# BetI-type repressor C-terminal domain: nanobody binder notes

Target, the C-terminal domain of a bacterial BetI-type transcriptional repressor: MGLLLQPEIWENIRRLLQDFFDRAIIQFEQLFADIGVENPATEARILAALFDGISIHYMVDKENYPIEQIKDTLISKYSRENLLNK
Starting binder, a nanobody (VHH) numbered sequentially along the chain: QVQLVESGGGPVEAGGSLRLSCAASGRTSDIAFFAWFRQAPGKEREFLSVLFWSGGTTSIADSVKGRFTMSRDPAKITVYLQMNGLKPEDTAVYYCAATKLLLFLLPVLPEVYGDWGQGTQVTVSS

Predicted starting complex, target first:
């Protein structure tokens, strides 16, 4: 537990997560580019940030967090029609 | 609702190799990440590797980088941990874990994973 407070160990974990994220996000970038969305790299990062935030909020309060309503809303917001009409 | 079954553990001499498998069954369609952890007697679970199921991107902990590699077979919904250059310090129960949470910030934490295998023992003799 105390190892994560040491700057060198934290930096190694940070680099691991950064490298993993950068390589994992490429498929979202390609999806947005194939659809024709403006600024695909930016849109992919926005979407990933939404998933991270939703996951954290859900983990904090699984019983009261309205995960199904949020999923339904995101499906609508990220429909092909809405992505292209932005 | 996801069943994870590890296999491929056992005794091995120092310097040897093992390949662990983790087959997933049940409601597997929404799995976001698979991970490998290990736990030596008296210690906390240690993160080893994570795989993002969409596309197969992997990352591996510095402590085993260069010796351990994670991979997958999408057709069998199976992930693997190839372990080379094994040392007595690698002796532990190895666990496969899976989560449906798309949480890129914290995939190294055991708390992210909702599904766990029973574990497979790896024992490295000197």

All structures here are computed models, and the direction of every binding change is likewise a computer prediction that no measurement has confirmed.

1. F104->W + L105->W: a much better binder, by prediction. Both residues sit in CDR3. In the starting design, F104 lies against the target's F21, A24, F28 and D52, and its backbone hydrogen-bonds to D52. W104 keeps that backbone bond and most of the same surroundings, trading F28 for F20 and A48. The change at 105 is more striking: L105 touches only D52, whereas W105 reaches I13, L17, Q18 and F21 and also hydrogen-bonds to D52. Elsewhere, the binder's S59 gains a side-chain bond to the backbone of target L16, while P107 loses its contact with F20. A likely reason for the gain is that the larger aromatic side chains cover more of a largely greasy surface. The two changes come together, so neither can claim the credit. This mutant becomes the current lead.

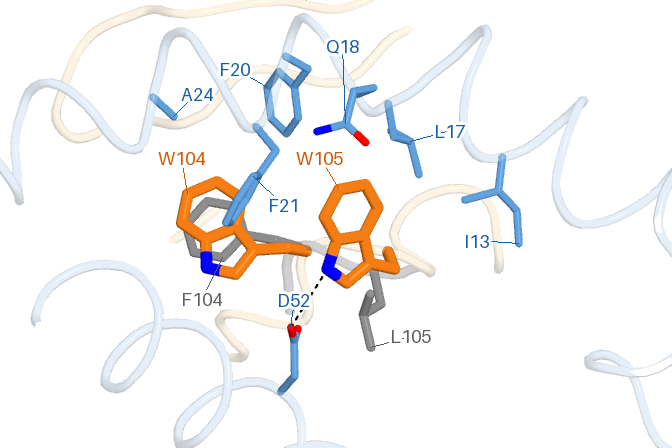
Close-up of F104->W and L105->W with target residues I13, L17, Q18, F20, F21, A24 and D52; the old side chains are gray, the new ones orange and the target's residues blue. In every panel, a dashed line is a polar contact in that particular model; the text follows the consensus of the predictions, so the two can differ.

2. The predicted binding call for A32->S + W104->F against the target is a large loss. A32, in CDR1, has no steady contact with the target, and S32 has none either. In CDR3, F104 gives up W104's contact with target F20 but touches I25, F28 and F51, and its backbone still bonds to D52. W105 and L106 also pick up contacts around D52 and I56. On the CDR2 side, however, F52 loses A24, S54 loses its hydrogen bond to Q27, and T58 loses its backbone bond to R23. Phenylalanine is smaller than tryptophan, which may matter here, but the mixed contacts do not settle why the prediction falls so far. The current lead stays.

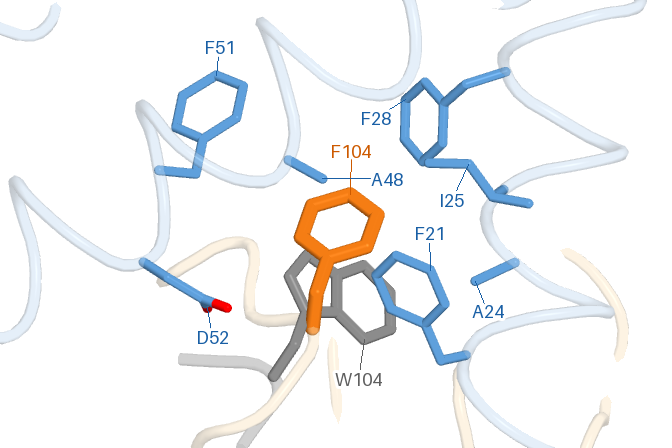
Close-up of W104->F with target residues F21, A24, I25, F28, A48, F51 and D52.

3. Should the binder carry L102->I + W105->Y, its affinity for the target is predicted to fall sharply. Both changes are in CDR3. I102 still sits against target F51, as L102 does, and its backbone gains a hydrogen bond to S55. Position 105 changes much more: W105 spans I13, L17, Q18 and F21 and bonds to D52, while Y105 keeps only F21. Tyrosine is aromatic but smaller than tryptophan, so the lost coverage is a plausible cause, though the change at 102 cannot be ruled out. The current lead is unchanged.

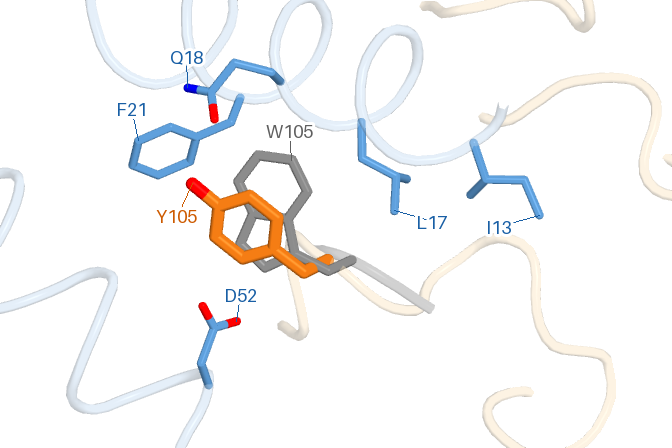
Close-up of W105->Y with target residues I13, L17, Q18, F21 and D52.

4. S54->M + T57->Y: a much worse binder, as modelled. Both positions are in CDR2. In the lead, the side chain of S54 hydrogen-bonds to target Q27, and T57 rests on F20 and R23. Neither M54 nor Y57 settles into a position the model trusts. Methionine cannot replace serine's hydroxyl as a bonding partner for Q27, and tyrosine is far bulkier than threonine; either could upset this part of the interface. The pair is not carried forward.

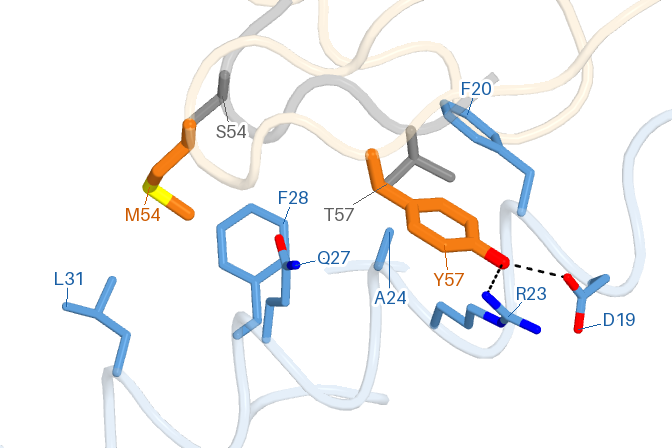
Close-up of T57->Y and S54->M with target residues D19, F20, R23, A24, Q27, F28 and L31.

5. The computed call for F52->A + L101->Y is a large loss. F52, in CDR2, lies against target residues F20, A24 and F28. L101, in CDR3, covers S55, Y58 and M59. The mutant has no reliable placement for either new side chain. Alanine is too small to fill the space of a phenylalanine ring, which probably costs greasy contact. Tyrosine at 101 is larger than leucine and brings a polar hydroxyl, but its separate effect is unknown. The lead remains as it was.

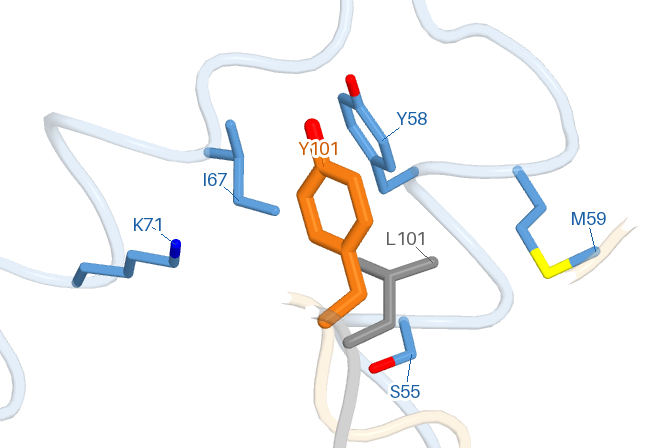
Close-up of L101->Y, laid onto the earlier design's pose, with target residues S55, Y58, M59, I67 and K71.

6. Should the binder carry G55->Q + L103->F, its predicted affinity for the target will drop by a wide margin. G55, in CDR2, makes only slight contact with target Q27; Q55 both lies against Q27 and hydrogen-bonds to it. In CDR3, L103 touches D52, S55 and I56, while F103 exchanges D52 for M59. These local contacts look respectable, but S54 loses its own bond to Q27 and T57 loses F20. One reading is that the larger side chains disturb their neighbours, so the new bond replaces an old one without adding much. The current lead holds its place.

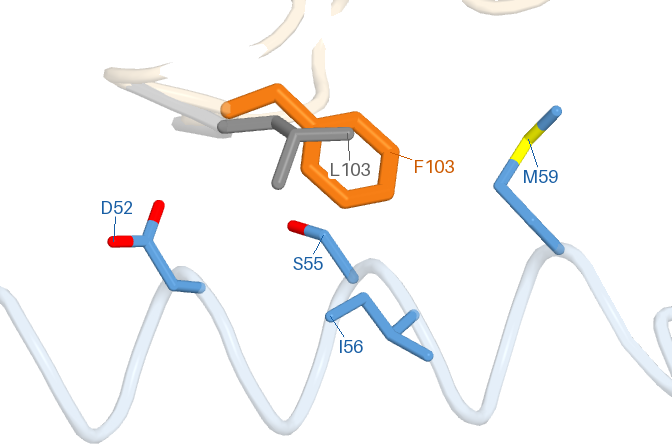
Close-up of L103->F with target residues D52, S55, I56 and M59.

7. L51->Y + G55->L: a far weaker binder, the prediction says. Both residues belong to CDR2 and both touch the target only lightly in the lead, L51 at F20 and G55 at Q27. Neither replacement has a dependable modelled position. Each is bulkier than the residue it replaces, and the likeliest problem is crowding at a spot with little room to spare. The contacts cannot say which change does more harm. The lead is kept.

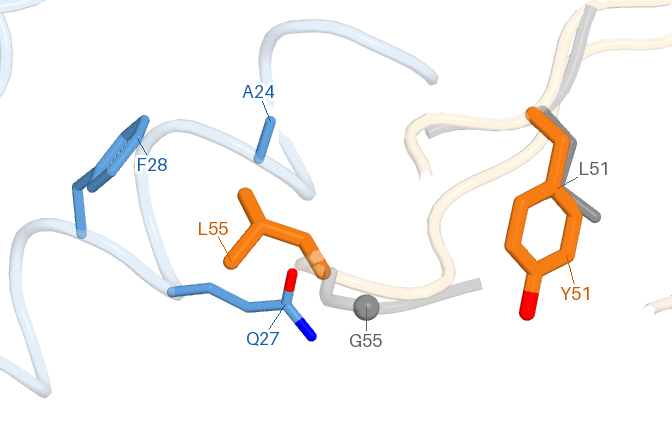
Close-up of G55->L and L51->Y with target residues A24, Q27 and F28.

8. The binding call for S54->Y + W104->R against the target is a steep predicted loss. S54 supplies the CDR2 hydrogen bond to Q27. W104, in CDR3, sits among target residues F20, F21, A24, A48 and D52, with its backbone bonded to D52. Neither Y54 nor R104 is placed with confidence. Arginine could in principle pair with the acidic D52, but it also puts a positive charge among mostly greasy neighbours, a probable cost. Y54 adds its own uncertainty. Nothing is carried forward.

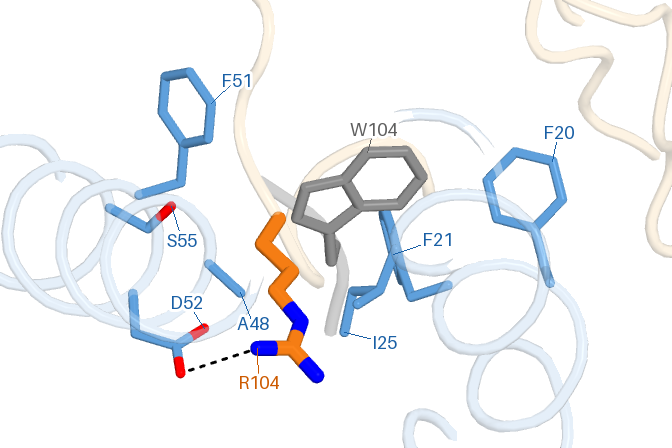
Close-up of W104->R with target residues F20, F21, I25, A48, F51, D52 and S55.

9. Should the binder carry S54->H + L101->I, its affinity is expected to fall heavily. In CDR2, H54 still meets target Q27, but through its backbone; the side-chain bond made by S54 is gone. In CDR3, I101 keeps M59 and loses S55 and Y58. Isoleucine is as greasy as leucine but differently branched, so shape may count at 101 as well as polarity. The trial cannot separate that from the change at 54. The current lead stands.

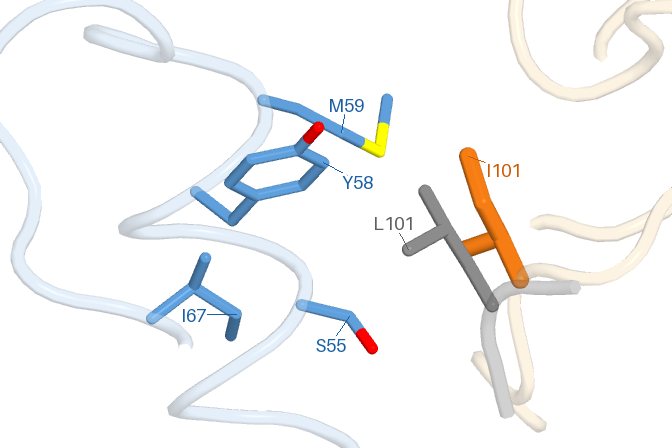
Close-up of L101->I with target residues S55, Y58, M59 and I67.

10. S54->T + L101->P: a much poorer binder in the prediction. Threonine keeps serine's hydroxyl and adds a methyl group, yet T54 has no trusted position against the target's Q27. P101 likewise loses the defined place that L101 has over S55, Y58 and M59. Proline is more compact and more rigid than leucine, so it may not fill the same space. The result at 54 hints that a hydroxyl alone may not be enough, though P101 could be responsible for the whole loss. The lead is unchanged.

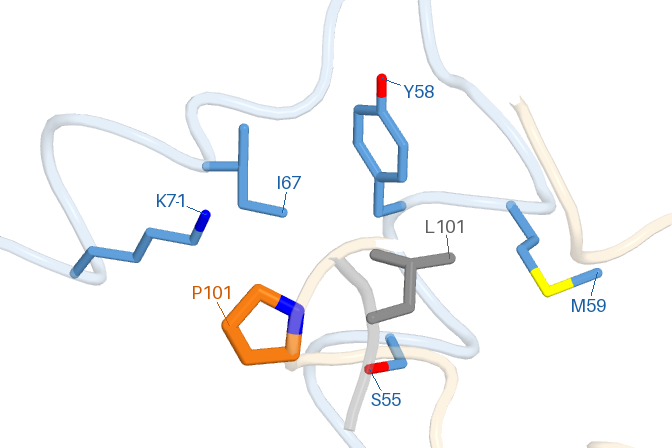
Close-up of L101->P, laid onto the earlier design's pose, with target residues S55, Y58, M59, I67 and K71.

11. The predicted call for F33->Y + S54->G is a large loss. F33, in CDR1, lies against target F20, and S54, in CDR2, bonds to Q27. Neither Y33 nor G54 has a confident modelled contact. Glycine has no side chain with which to make serine's bond, a clear chemical deficit. Tyrosine keeps the ring but adds a polar hydroxyl, which may sit poorly beside F20. The mutant is set aside.

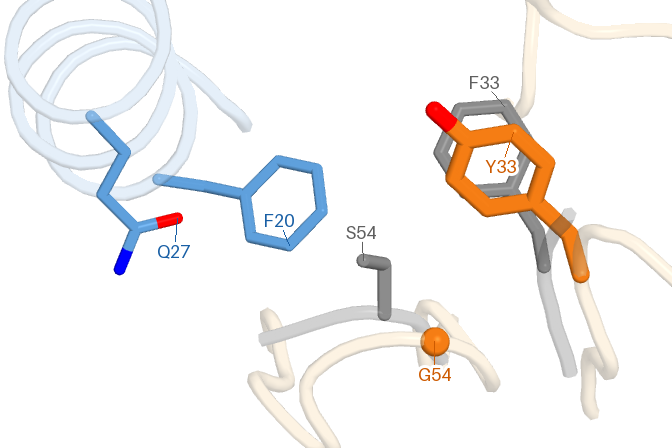
Close-up of F33->Y and S54->G with target residues F20 and Q27.

12. Should the binder carry G55->E + S59->Y, its affinity for the target is predicted to fall a long way. Both are CDR2 changes. G55 only grazes target Q27, while the side chain of S59 hydrogen-bonds to the backbone of L16 and also touches F20. The model places neither E55 nor Y59 reliably. Tyrosine is much larger than serine and may not fit where S59 does; E55 adds both bulk and negative charge. Their shares of the loss cannot be divided. The current lead stays in place.

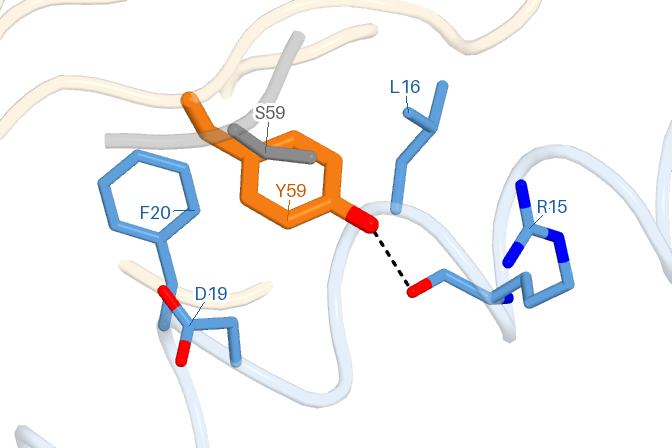
Close-up of S59->Y with target residues R15, L16, D19 and F20.

13. T57->Q + L103->S: a better binder, by prediction. In CDR2, T57 touches target residues F20 and R23; Q57 keeps both and adds A24. In CDR3, L103 lies against D52, S55 and I56, while S103 has only light contact with D52 and S55. Glutamine's longer side chain plausibly explains the extra reach at 57. The gain comes despite thinner contact at 103, and the contacts do not show whether S103 helps or is merely tolerated. Both changes are carried forward, and this mutant is the new current lead.

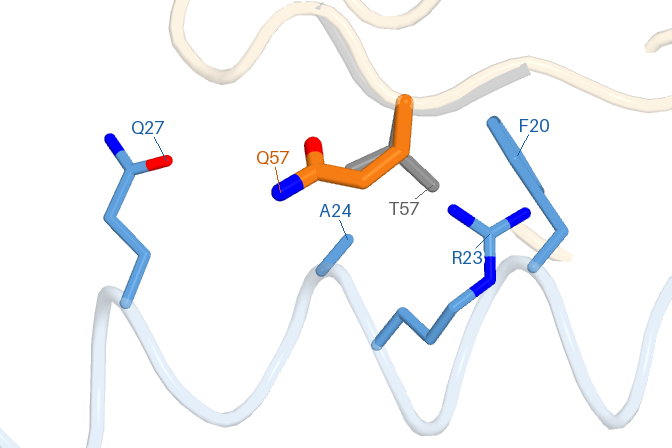
Close-up of T57->Q with target residues F20, R23, A24 and Q27.

14. The modelled binding call for F52->L + L101->E is a large loss. In the new lead, F52 covers target residues F20, A24, Q27 and F28, and L101 touches S55 and Y58. Neither L52 nor E101 finds a position the model supports. Leucine is greasy but lacks phenylalanine's flat ring, and glutamate puts a negative charge where leucine had been. Either loss of character could hurt, and the pairing leaves the balance open. The lead is retained.

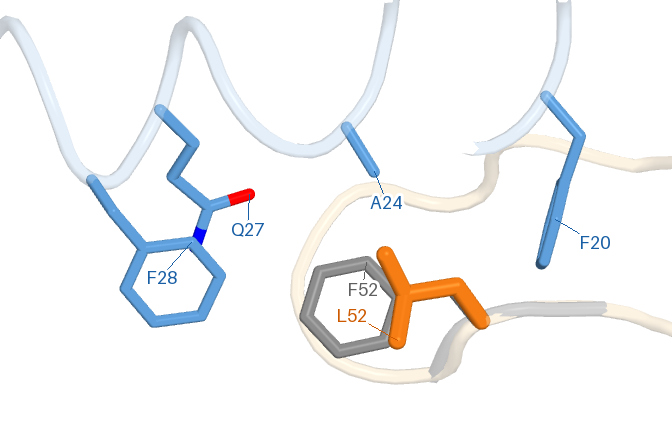
Close-up of F52->L, laid onto the earlier design's pose, with target residues F20, A24, Q27 and F28.

15. Should the binder carry L101->K + W105->L, its affinity for the target is predicted to fall sharply. Both positions are in CDR3. L101 touches target residues S55 and Y58, and W105 covers L17, Q18 and F21. Neither K101 nor L105 is confidently placed. Leucine, the starting residue at 105, offers less surface than tryptophan, while lysine brings a positive charge to 101. Both are reasonable suspects. The lead does not change.

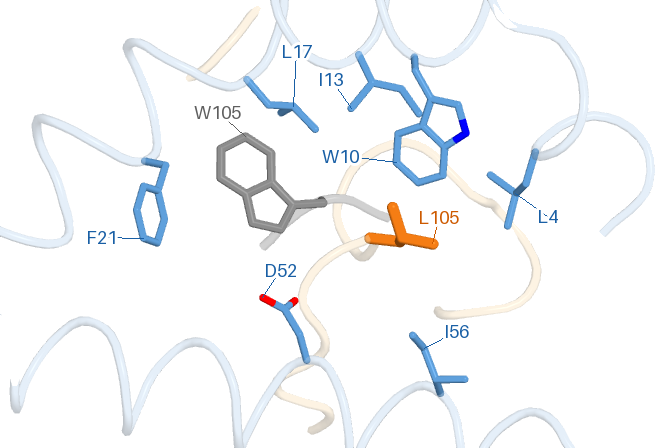
Close-up of W105->L, laid onto the earlier design's pose, with target residues L4, W10, I13, L17, F21, D52 and I56.

16. F33->H + L102->D: a far worse binder, according to the prediction. F33, in CDR1, rests on target F20; L102, in CDR3, rests on F51. Both are greasy contacts, and neither H33 nor D102 has a dependable position in their place. Histidine is more polar than phenylalanine, and aspartate swaps a greasy side chain for a negative charge, so a poor match to the two target phenylalanines is the likely cause. The lead from trial 13 stands.

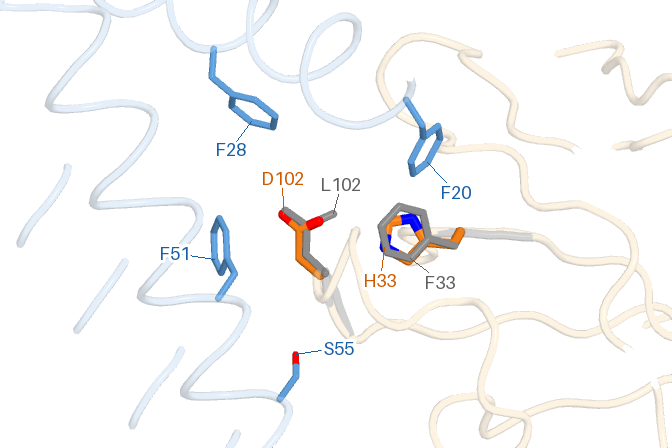
Close-up of L102->D and F33->H, laid onto the earlier design's pose, with target residues F20, F28, F51 and S55.

The overall best is the mutant from trial 13, which carries T57->Q, L103->S, F104->W and L105->W and is predicted to bind far better than the starting design: QVQLVESGGGPVEAGGSLRLSCAASGRTSDIAFFAWFRQAPGKEREFLSVLFWSGGQTSIADSVKGRFTMSRDPAKITVYLQMNGLKPEDTAVYYCAATKLLSWWLPVLPEVYGDWGQGTQVTVSS

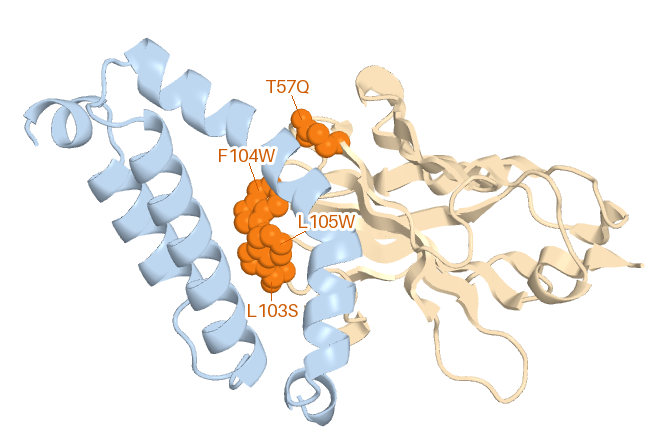
The whole final complex, with the target pale blue, the binder pale orange and the side chains that differ from the start shown as orange spheres.

**What this target wants from a binder**

The predictions favor broad aromatic cover over the target's helices. Tryptophan at 104 and 105 suits the surface around L17, F20, F21 and D52: the pair arrives with a large predicted gain, and the mutants with phenylalanine or arginine at 104, or tyrosine or leucine at 105, all fare much worse. Phenylalanine is likewise favored at 33, against F20, and at 52, against F20, A24, Q27 and F28.

Greasy side chains of the right shape are favored at 101 and 102. No replacement tried for L101, whether aromatic, branched, rigid or charged, appears in a mutant that holds its binding. At 102, aspartate looks a poor match for F51; isoleucine keeps that contact, and its own effect is unclear.

CDR2 appears to need small, precise residues. Serine at 54 bonds to Q27, and every mutant that replaces it is predicted to be far worse, even with threonine. Glycine at 55 and serine at 59 are best left small. At 57, glutamine is favored over threonine and tyrosine looks unsuitable. At 103, serine is at least tolerated, while phenylalanine comes with a loss.

The things to avoid are charge in the greasy patches and extra bulk in CDR2. These lessons carry one shared doubt: every trial changes two positions at once, so the effect of any single change remains an inference.